Client: What is the target, and how does the starting design sit on it?

Consultant: The target is a NUDIX domain-containing protein from Actinomycetes, and the design is a 93-residue minibinder. All structures and outcomes here are predictions, with no measured affinities behind them.

Target: MDDPKRVRTASVLLVDVQGRLLLQLRDGKAPVGPNKWAIPGGYINPGETPEFAAQRELREETGLVATNASFGLFWHGLRTFSNALGHAEWNVYCAATQAKQEDVVLGEGAAMVFLSPPEIDQLPLVENARYFVRKFLNSAHYQRLRTHR

Starting design: KKVELASSTSSDGTRVGLLIDEKGEVSLRVKEGDSDKIYDADDLYYNKDFDVNYEVMNELDSLEFSVNKESKGRKFKINVTVPKDELAEKLSQ

Folding the sequences together gives this model.
Amino acid sequence: MDDPKRVRTASVLLVDVQGRLLLQLRDGKAPVGPNKWAIPGGYINPGETPEFAAQRELREETGLVATNASFGLFWHGLRTFSNALGHAEWNVYCAATQAKQEDVVLGEGAAMVFLSPPEIDQLPLVENARYFVRKFLNSAHYQRLRTHR
Amino acid sequence: KKVELASSTSSDGTRVGLLIDEKGEVSLRVKEGDSDKIYDADDLYYNKDFDVNYEVMNELDSLEFSVNKESKGRKFKINVTVPKDELAEKLSQ
């Protein structure tokens, strides 16, 4: 029985000029969270920093880039979510973007949409996304990023 | 160098200290009887007896730490907010 490698993930809470967050709708056949909304992100590959992985996953899944001065670490730690990866290391970044909905190139999932906080409140989010989005929307980072110029 | 930011006594009398290093990495110092051990991030992830969750929320001017464990007879909780400039000063000493 081999010791499992530590599961490490990285994701990005991207905020547009209207204060909306970019979220992914998982398709109906997704193994985790089918038909629920998630934060763009994925596994950190061996040899990658969490920062690089977050930016790579964002580009791969959305076509967008978050390598500007607003990019920063919001949350990291070890945490178990019941409907996600189990016990894992989470690295959640945030950034502002000038991108518009028409700039998004859907790379994975059923949809990738900039959503306002009131719209998000009505959506079924995967447990980890619900936790991080709720914390982020109440943070000083969100306030600063939604007014970023 | 590691500095202790806070500590708590678990339900069985074990003292647990929250440590952080210059790179922002979390460790726990556990004192139980004559034992005094430091568990780094890998130790916390792989140690089945600990099953520890920890969170670091990176605010603009501060870091907010939350660490907890609620299984196998050792129960503890540590919550602390540390201004970033205060942390930098502690690490430079």

The binder's fifth strand pairs with the target strand running from Leu73 to Thr80. Its first helix lies against target Arg6, Leu78 and His87, while binder Leu60 rests on a target helix.

Client: What about Tyr45Asp, Asn53Asp, Glu55Ala and Val56Phe together?

Consultant: Binder Tyr45 lies against target Arg6, Leu78 and His87, Asn53 touches Arg79, Glu55 bonds to Trp75, Tyr131 and Arg79, and Val56 pairs with His76. The variant comes out far behind in the prediction, with no reliable placement. No single substitution can be blamed.

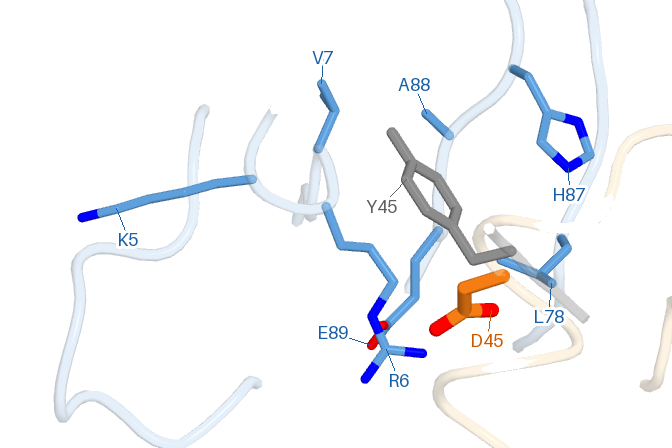
Tyr45Asp overlaid on the starting pose near target Arg6, Leu78 and His87, with the old side chain gray, the new one orange and target residues blue. Each close-up shows one of several predicted models, with close polar atoms joined by dashes; a bond that most other predictions lack is treated as absent in the text.

Client: And Asn58Asp alone?

Consultant: Binder Asn58 pairs with target Phe74 and hydrogen-bonds to Leu73's backbone and to His141. The substitution is computed to be favorable and enters the running best. Aspartate gives up the Leu73 bond but adds packing and a side-chain hydrogen bond with His141, plausibly a good partner for a carboxylate. Binder Met57 also reaches target Lys135.

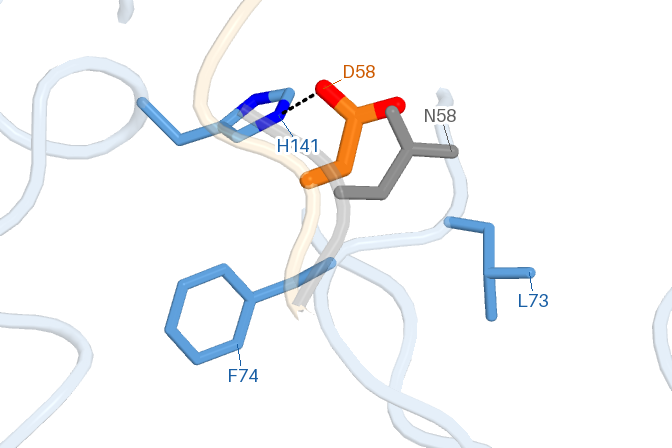
Asn58Asp with target Leu73, Phe74 and His141.

Client: What does Tyr54Lys do?

Consultant: Binder Tyr54 covers target Gly77 and Leu78, pairing with the latter's backbone. This variant is expected to be a much weaker binder, and its position is uncertain. A flexible, charged chain probably covers that patch poorly compared with a ring.

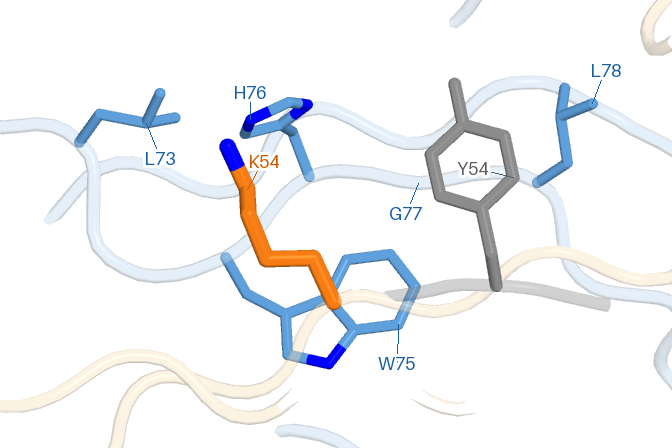
Tyr54Lys overlaid on the earlier pose near target Gly77 and Leu78.

Client: How about Ala41Arg, Tyr46Asp, Asp58Glu and Leu60Phe?

Consultant: Binder Ala41 grazes target Arg6 and Leu78, Tyr46 holds the N-terminal loop, Asp58 engages Phe74 and His141, and Leu60 meets Ala140, His141 and Arg144. The set underperforms badly in silico, without a dependable pose. Arginine beside target Arg6 may be repelled, but the effects cannot be separated.

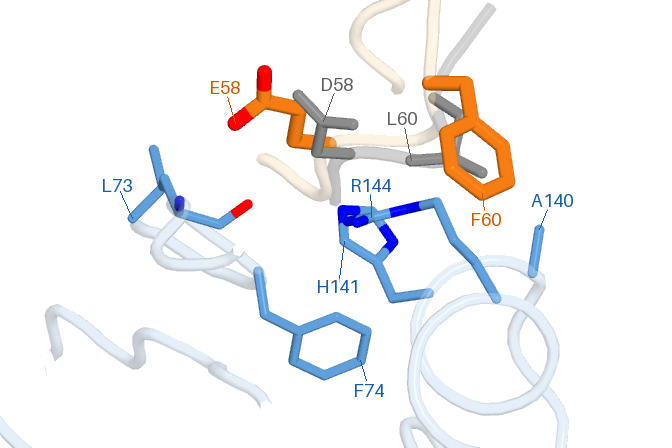
Asp58Glu and Leu60Phe with target Phe74, Ala140, His141 and Arg144.

Client: And Ala6Gly with Asn53Gln?

Consultant: Binder Ala6 makes no lasting target contact, while Asn53 touches target Arg79 and bonds to Thr80's backbone. The pair comes out ahead in the prediction, and both are carried forward. Glutamine keeps the same partners and glycine gains none, so the contacts leave the improvement unexplained.

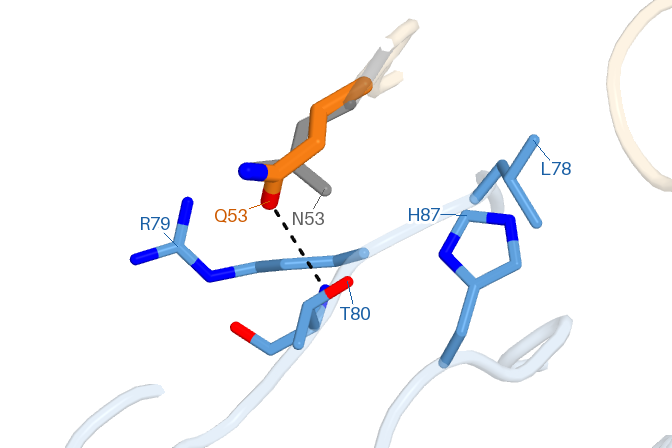
Asn53Gln with target Arg79 and Thr80.

Client: What happens with Glu59Asp?

Consultant: Binder Glu59, in a loop, touches target Ser139 and bonds to Ala140's backbone. Shortening it is computed to be unfavorable. Aspartate keeps that bond but rests on Ala140 instead of Ser139, and binder Asp58 loses its side-chain bond to His141. Contacts along the binder's first helix also shift, suggesting that the shorter reach disturbs the wider fit.

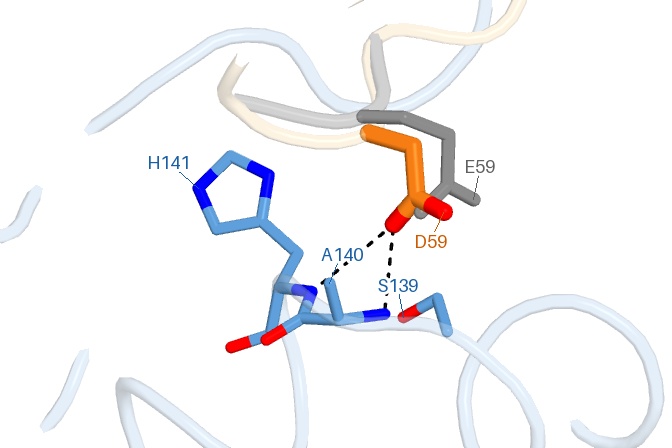
Glu59Asp with target Ser139, Ala140 and His141.

Client: What about Asp42Ser, Tyr54Trp, Glu55Leu and Glu59Leu?

Consultant: Binder Asp42 forms a salt bridge with target Arg6, Tyr54 covers Gly77 and Leu78, Glu55 bonds to Trp75, Tyr131 and now Lys135, and Glu59 holds Ser139 and Ala140. The prediction puts this variant far behind, with no settled pose. Losing the carboxylates could be responsible, as could the bulkier ring.

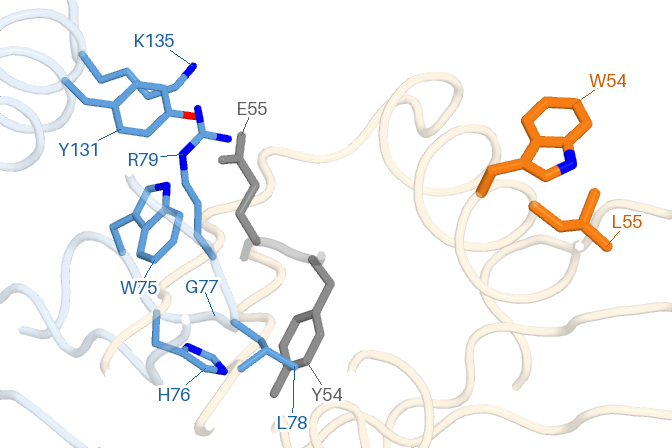
Tyr54Trp and Glu55Leu overlaid on the earlier pose near target Trp75, Leu78, Tyr131 and Lys135.

Client: And Tyr45Trp, Glu55Lys, Asp58Leu and Glu59Leu?

Consultant: Binder Tyr45 sits against target Arg6, Leu78 and His87, while the acids engage Trp75, Tyr131, Lys135, His141 and Ala140. Much weaker binding is expected, and the complex is not reliably modelled. Lysine facing target Lys135 is one suspect among several.

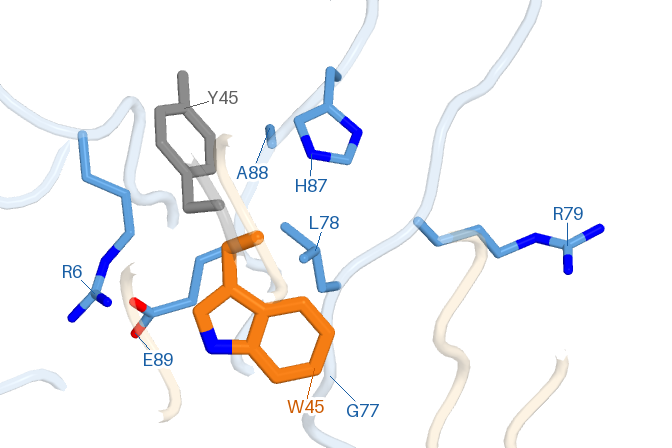
Tyr45Trp overlaid on the earlier pose near target Arg6, Leu78 and His87.

Client: How do Tyr46Asp and Leu60Tyr fare?

Consultant: Binder Tyr46 bonds to the backbone of target Pro4 and Arg6, and Leu60 nestles against Ala140, His141 and Arg144. Together the substitutions are computed to be strongly unfavorable. Asp46 has no stable target contact, and Tyr60 retains only Arg144. Both ends of the interface seem to loosen, despite a new salt bridge from binder Glu25 to target Arg6.

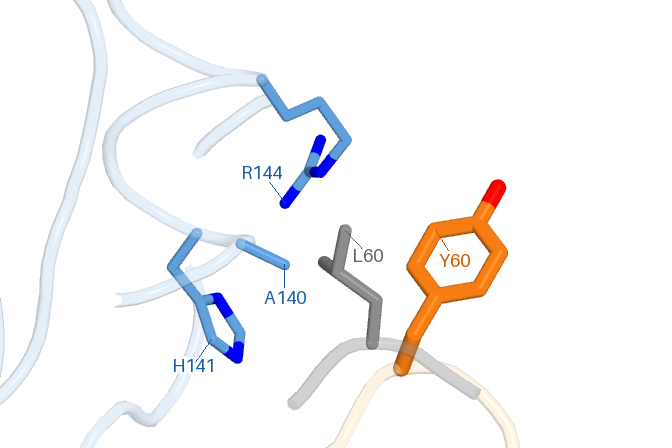
Leu60Tyr with target Ala140, His141 and Arg144.

Client: What of Ala41Asp, Phe50Leu, Val80Leu and Lys90Leu?

Consultant: Binder Ala41 only brushes target Arg6, and the others have no persistent target contact. This variant outperforms the running best in silico and replaces it. Asp41 forms a salt bridge with Arg6, while binder Tyr45 and Tyr46 add contacts with target Ala88 and Asp3. Charge pairing is a plausible reason, though the leucines may contribute through the binder's fold.

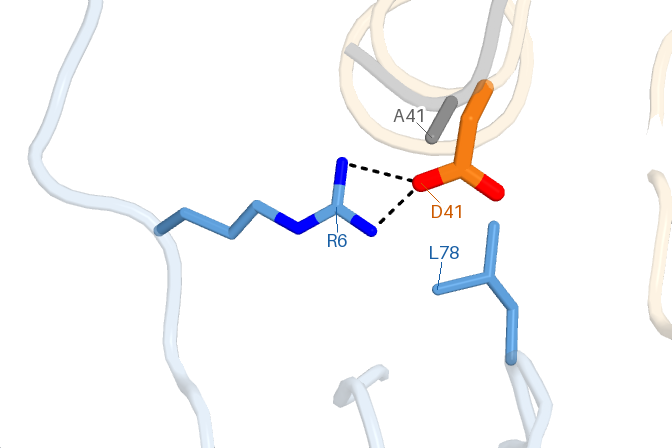
Ala41Asp with target Arg6 and Leu78.

Client: And Asp41Leu by itself?

Consultant: Binder Asp41 supplies that salt bridge to target Arg6. The variant falls far behind in the prediction. Leucine touches Arg6 and Leu78 but cannot pair with a charge, and binder Val56 and Glu59 lose some packing. Here an acid appears more valuable than hydrophobic contact.

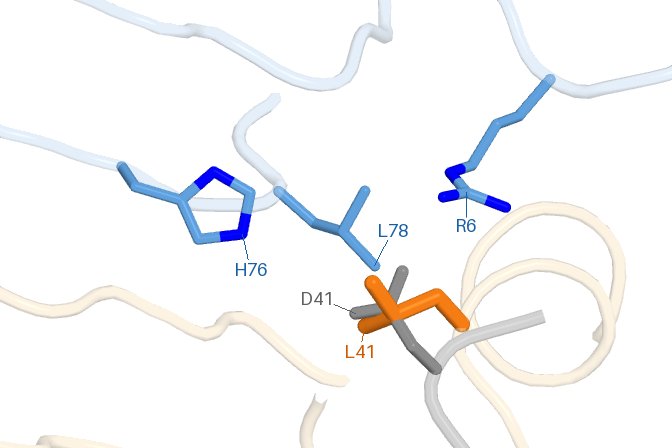
Asp41Leu with target Arg6, His76 and Leu78.

Client: What about Tyr46Gly with Asp58Asn?

Consultant: Binder Tyr46 lies along target Asp3, Pro4 and Arg6, and Asp58 engages Phe74 and His141. The result is expected to be a weaker binder. Gly46 merely skims His87, while Asn58 recovers the Leu73 bond but loses the side-chain bond to His141. That fits the earlier preference for aspartate, though the missing ring may matter too.

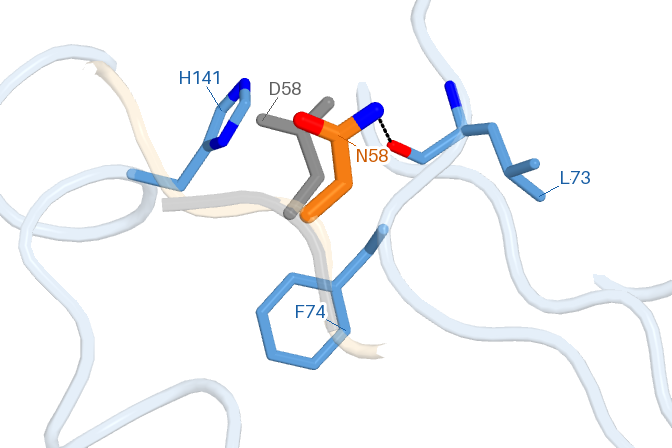
Asp58Asn with target Leu73, Phe74 and His141.

Client: And Glu55Met with Met57Ile?

Consultant: Binder Glu55 hydrogen-bonds to target Trp75 and Tyr131, and Met57 lies across Phe74, Trp75 and Lys135. In silico the pair underperforms by a wide margin, leaving the placement unresolved. Methionine cannot match the carboxylate's hydrogen bonds, and branched isoleucine may fit poorly; either could account for it.

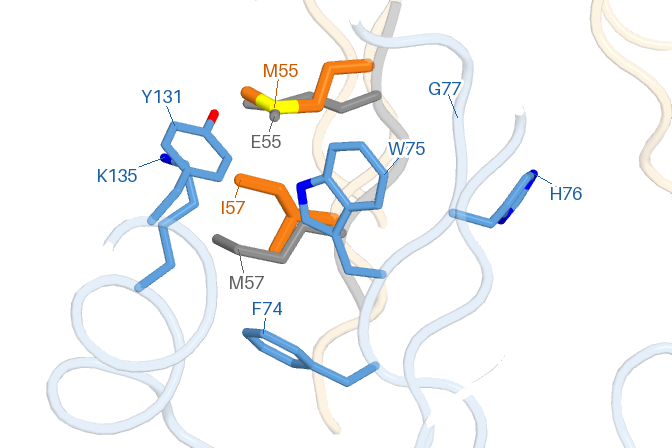
Glu55Met and Met57Ile overlaid on the earlier pose near target Phe74, Trp75, Tyr131 and Lys135.

Client: How about Asp41Leu, Tyr45Phe, Met57Glu and Glu59Gly?

Consultant: Binder Asp41 pairs with target Arg6, Tyr45 bonds to Val7's backbone, Met57 covers Phe74 and Trp75, and Glu59 holds Ser139 and Ala140. The combination is computed to be highly unfavorable. Glu57 gains a salt bridge to Lys135, but Leu41 loses the one to Arg6, Phe45 lacks the Val7 bond, and Gly59 hardly reaches the target. Asp41Leu is costly even alone, so the others are hard to judge.

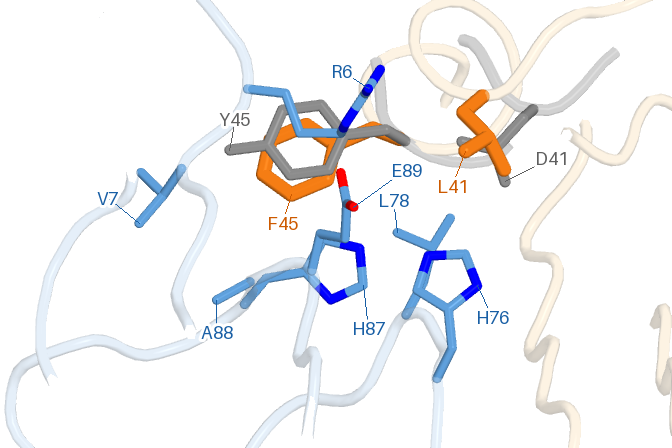
Tyr45Phe and Asp41Leu with target Arg6, Val7, Leu78 and His87.

Client: And Asp41Tyr, Tyr54Phe, Glu55Asp and Asp58Asn?

Consultant: Binder Asp41 engages target Arg6, Tyr54 covers Gly77 and Leu78, Glu55 bonds to Trp75 and Tyr131, and Asp58 holds His141. This variant comes out far behind in the prediction. Phe54 preserves its contacts, but Tyr41 trades Arg6 for Leu78, Asp55 swaps the Trp75 hydrogen bond for an Arg79 salt bridge, and Asn58 loosens the hold on His141. Those lost polar contacts probably add up.

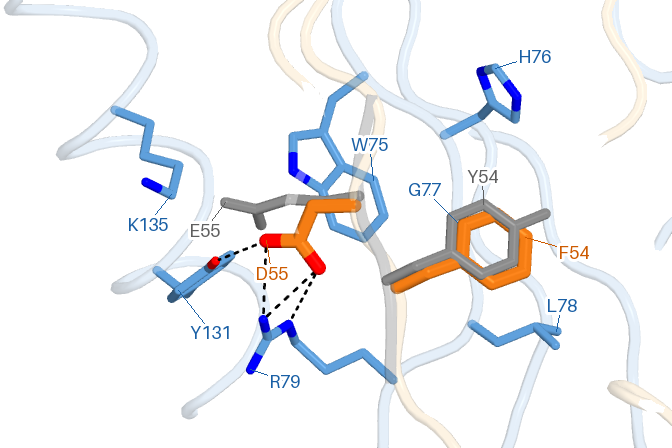
Glu55Asp and Tyr54Phe with target Trp75, Leu78, Arg79 and Tyr131.

Client: Which design is best overall?

Consultant: The one carrying Ala6Gly, Ala41Asp, Phe50Leu, Asn53Gln, Asn58Asp, Val80Leu and Lys90Leu. It is expected to be a much stronger binder than the start, with a confidently modelled interface.

Final design: KKVELGSSTSSDGTRVGLLIDEKGEVSLRVKEGDSDKIYDDDDLYYNKDLDVQYEVMDELDSLEFSVNKESKGRKFKINLTVPKDELAELLSQ

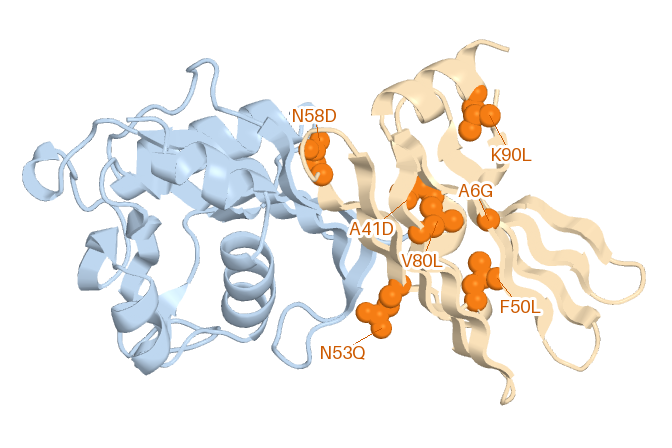
The final complex, target pale blue and binder pale orange, with side chains that differ from the start as orange spheres.

Client: So what does this target want from a binder?

Consultant: The predictions favor a strand paired along target Phe74 to Leu78, anchored at both ends. Single substitutions support aspartate at binder position 41 facing Arg6, tyrosine at 54 over Gly77 and Leu78, aspartate at 58 beside His141, and glutamate at 59 reaching Ser139 and Ala140.

With less direct evidence, they favor keeping binder Asp42, Tyr45 and Tyr46 against the target's N-terminal loop, Glu55 bonded to Trp75 and Tyr131, Met57 across Phe74 and Trp75, and Leu60 on the target helix. They argue against lysine at 54, shortening Glu59, and trading the interface acids for hydrophobic side chains.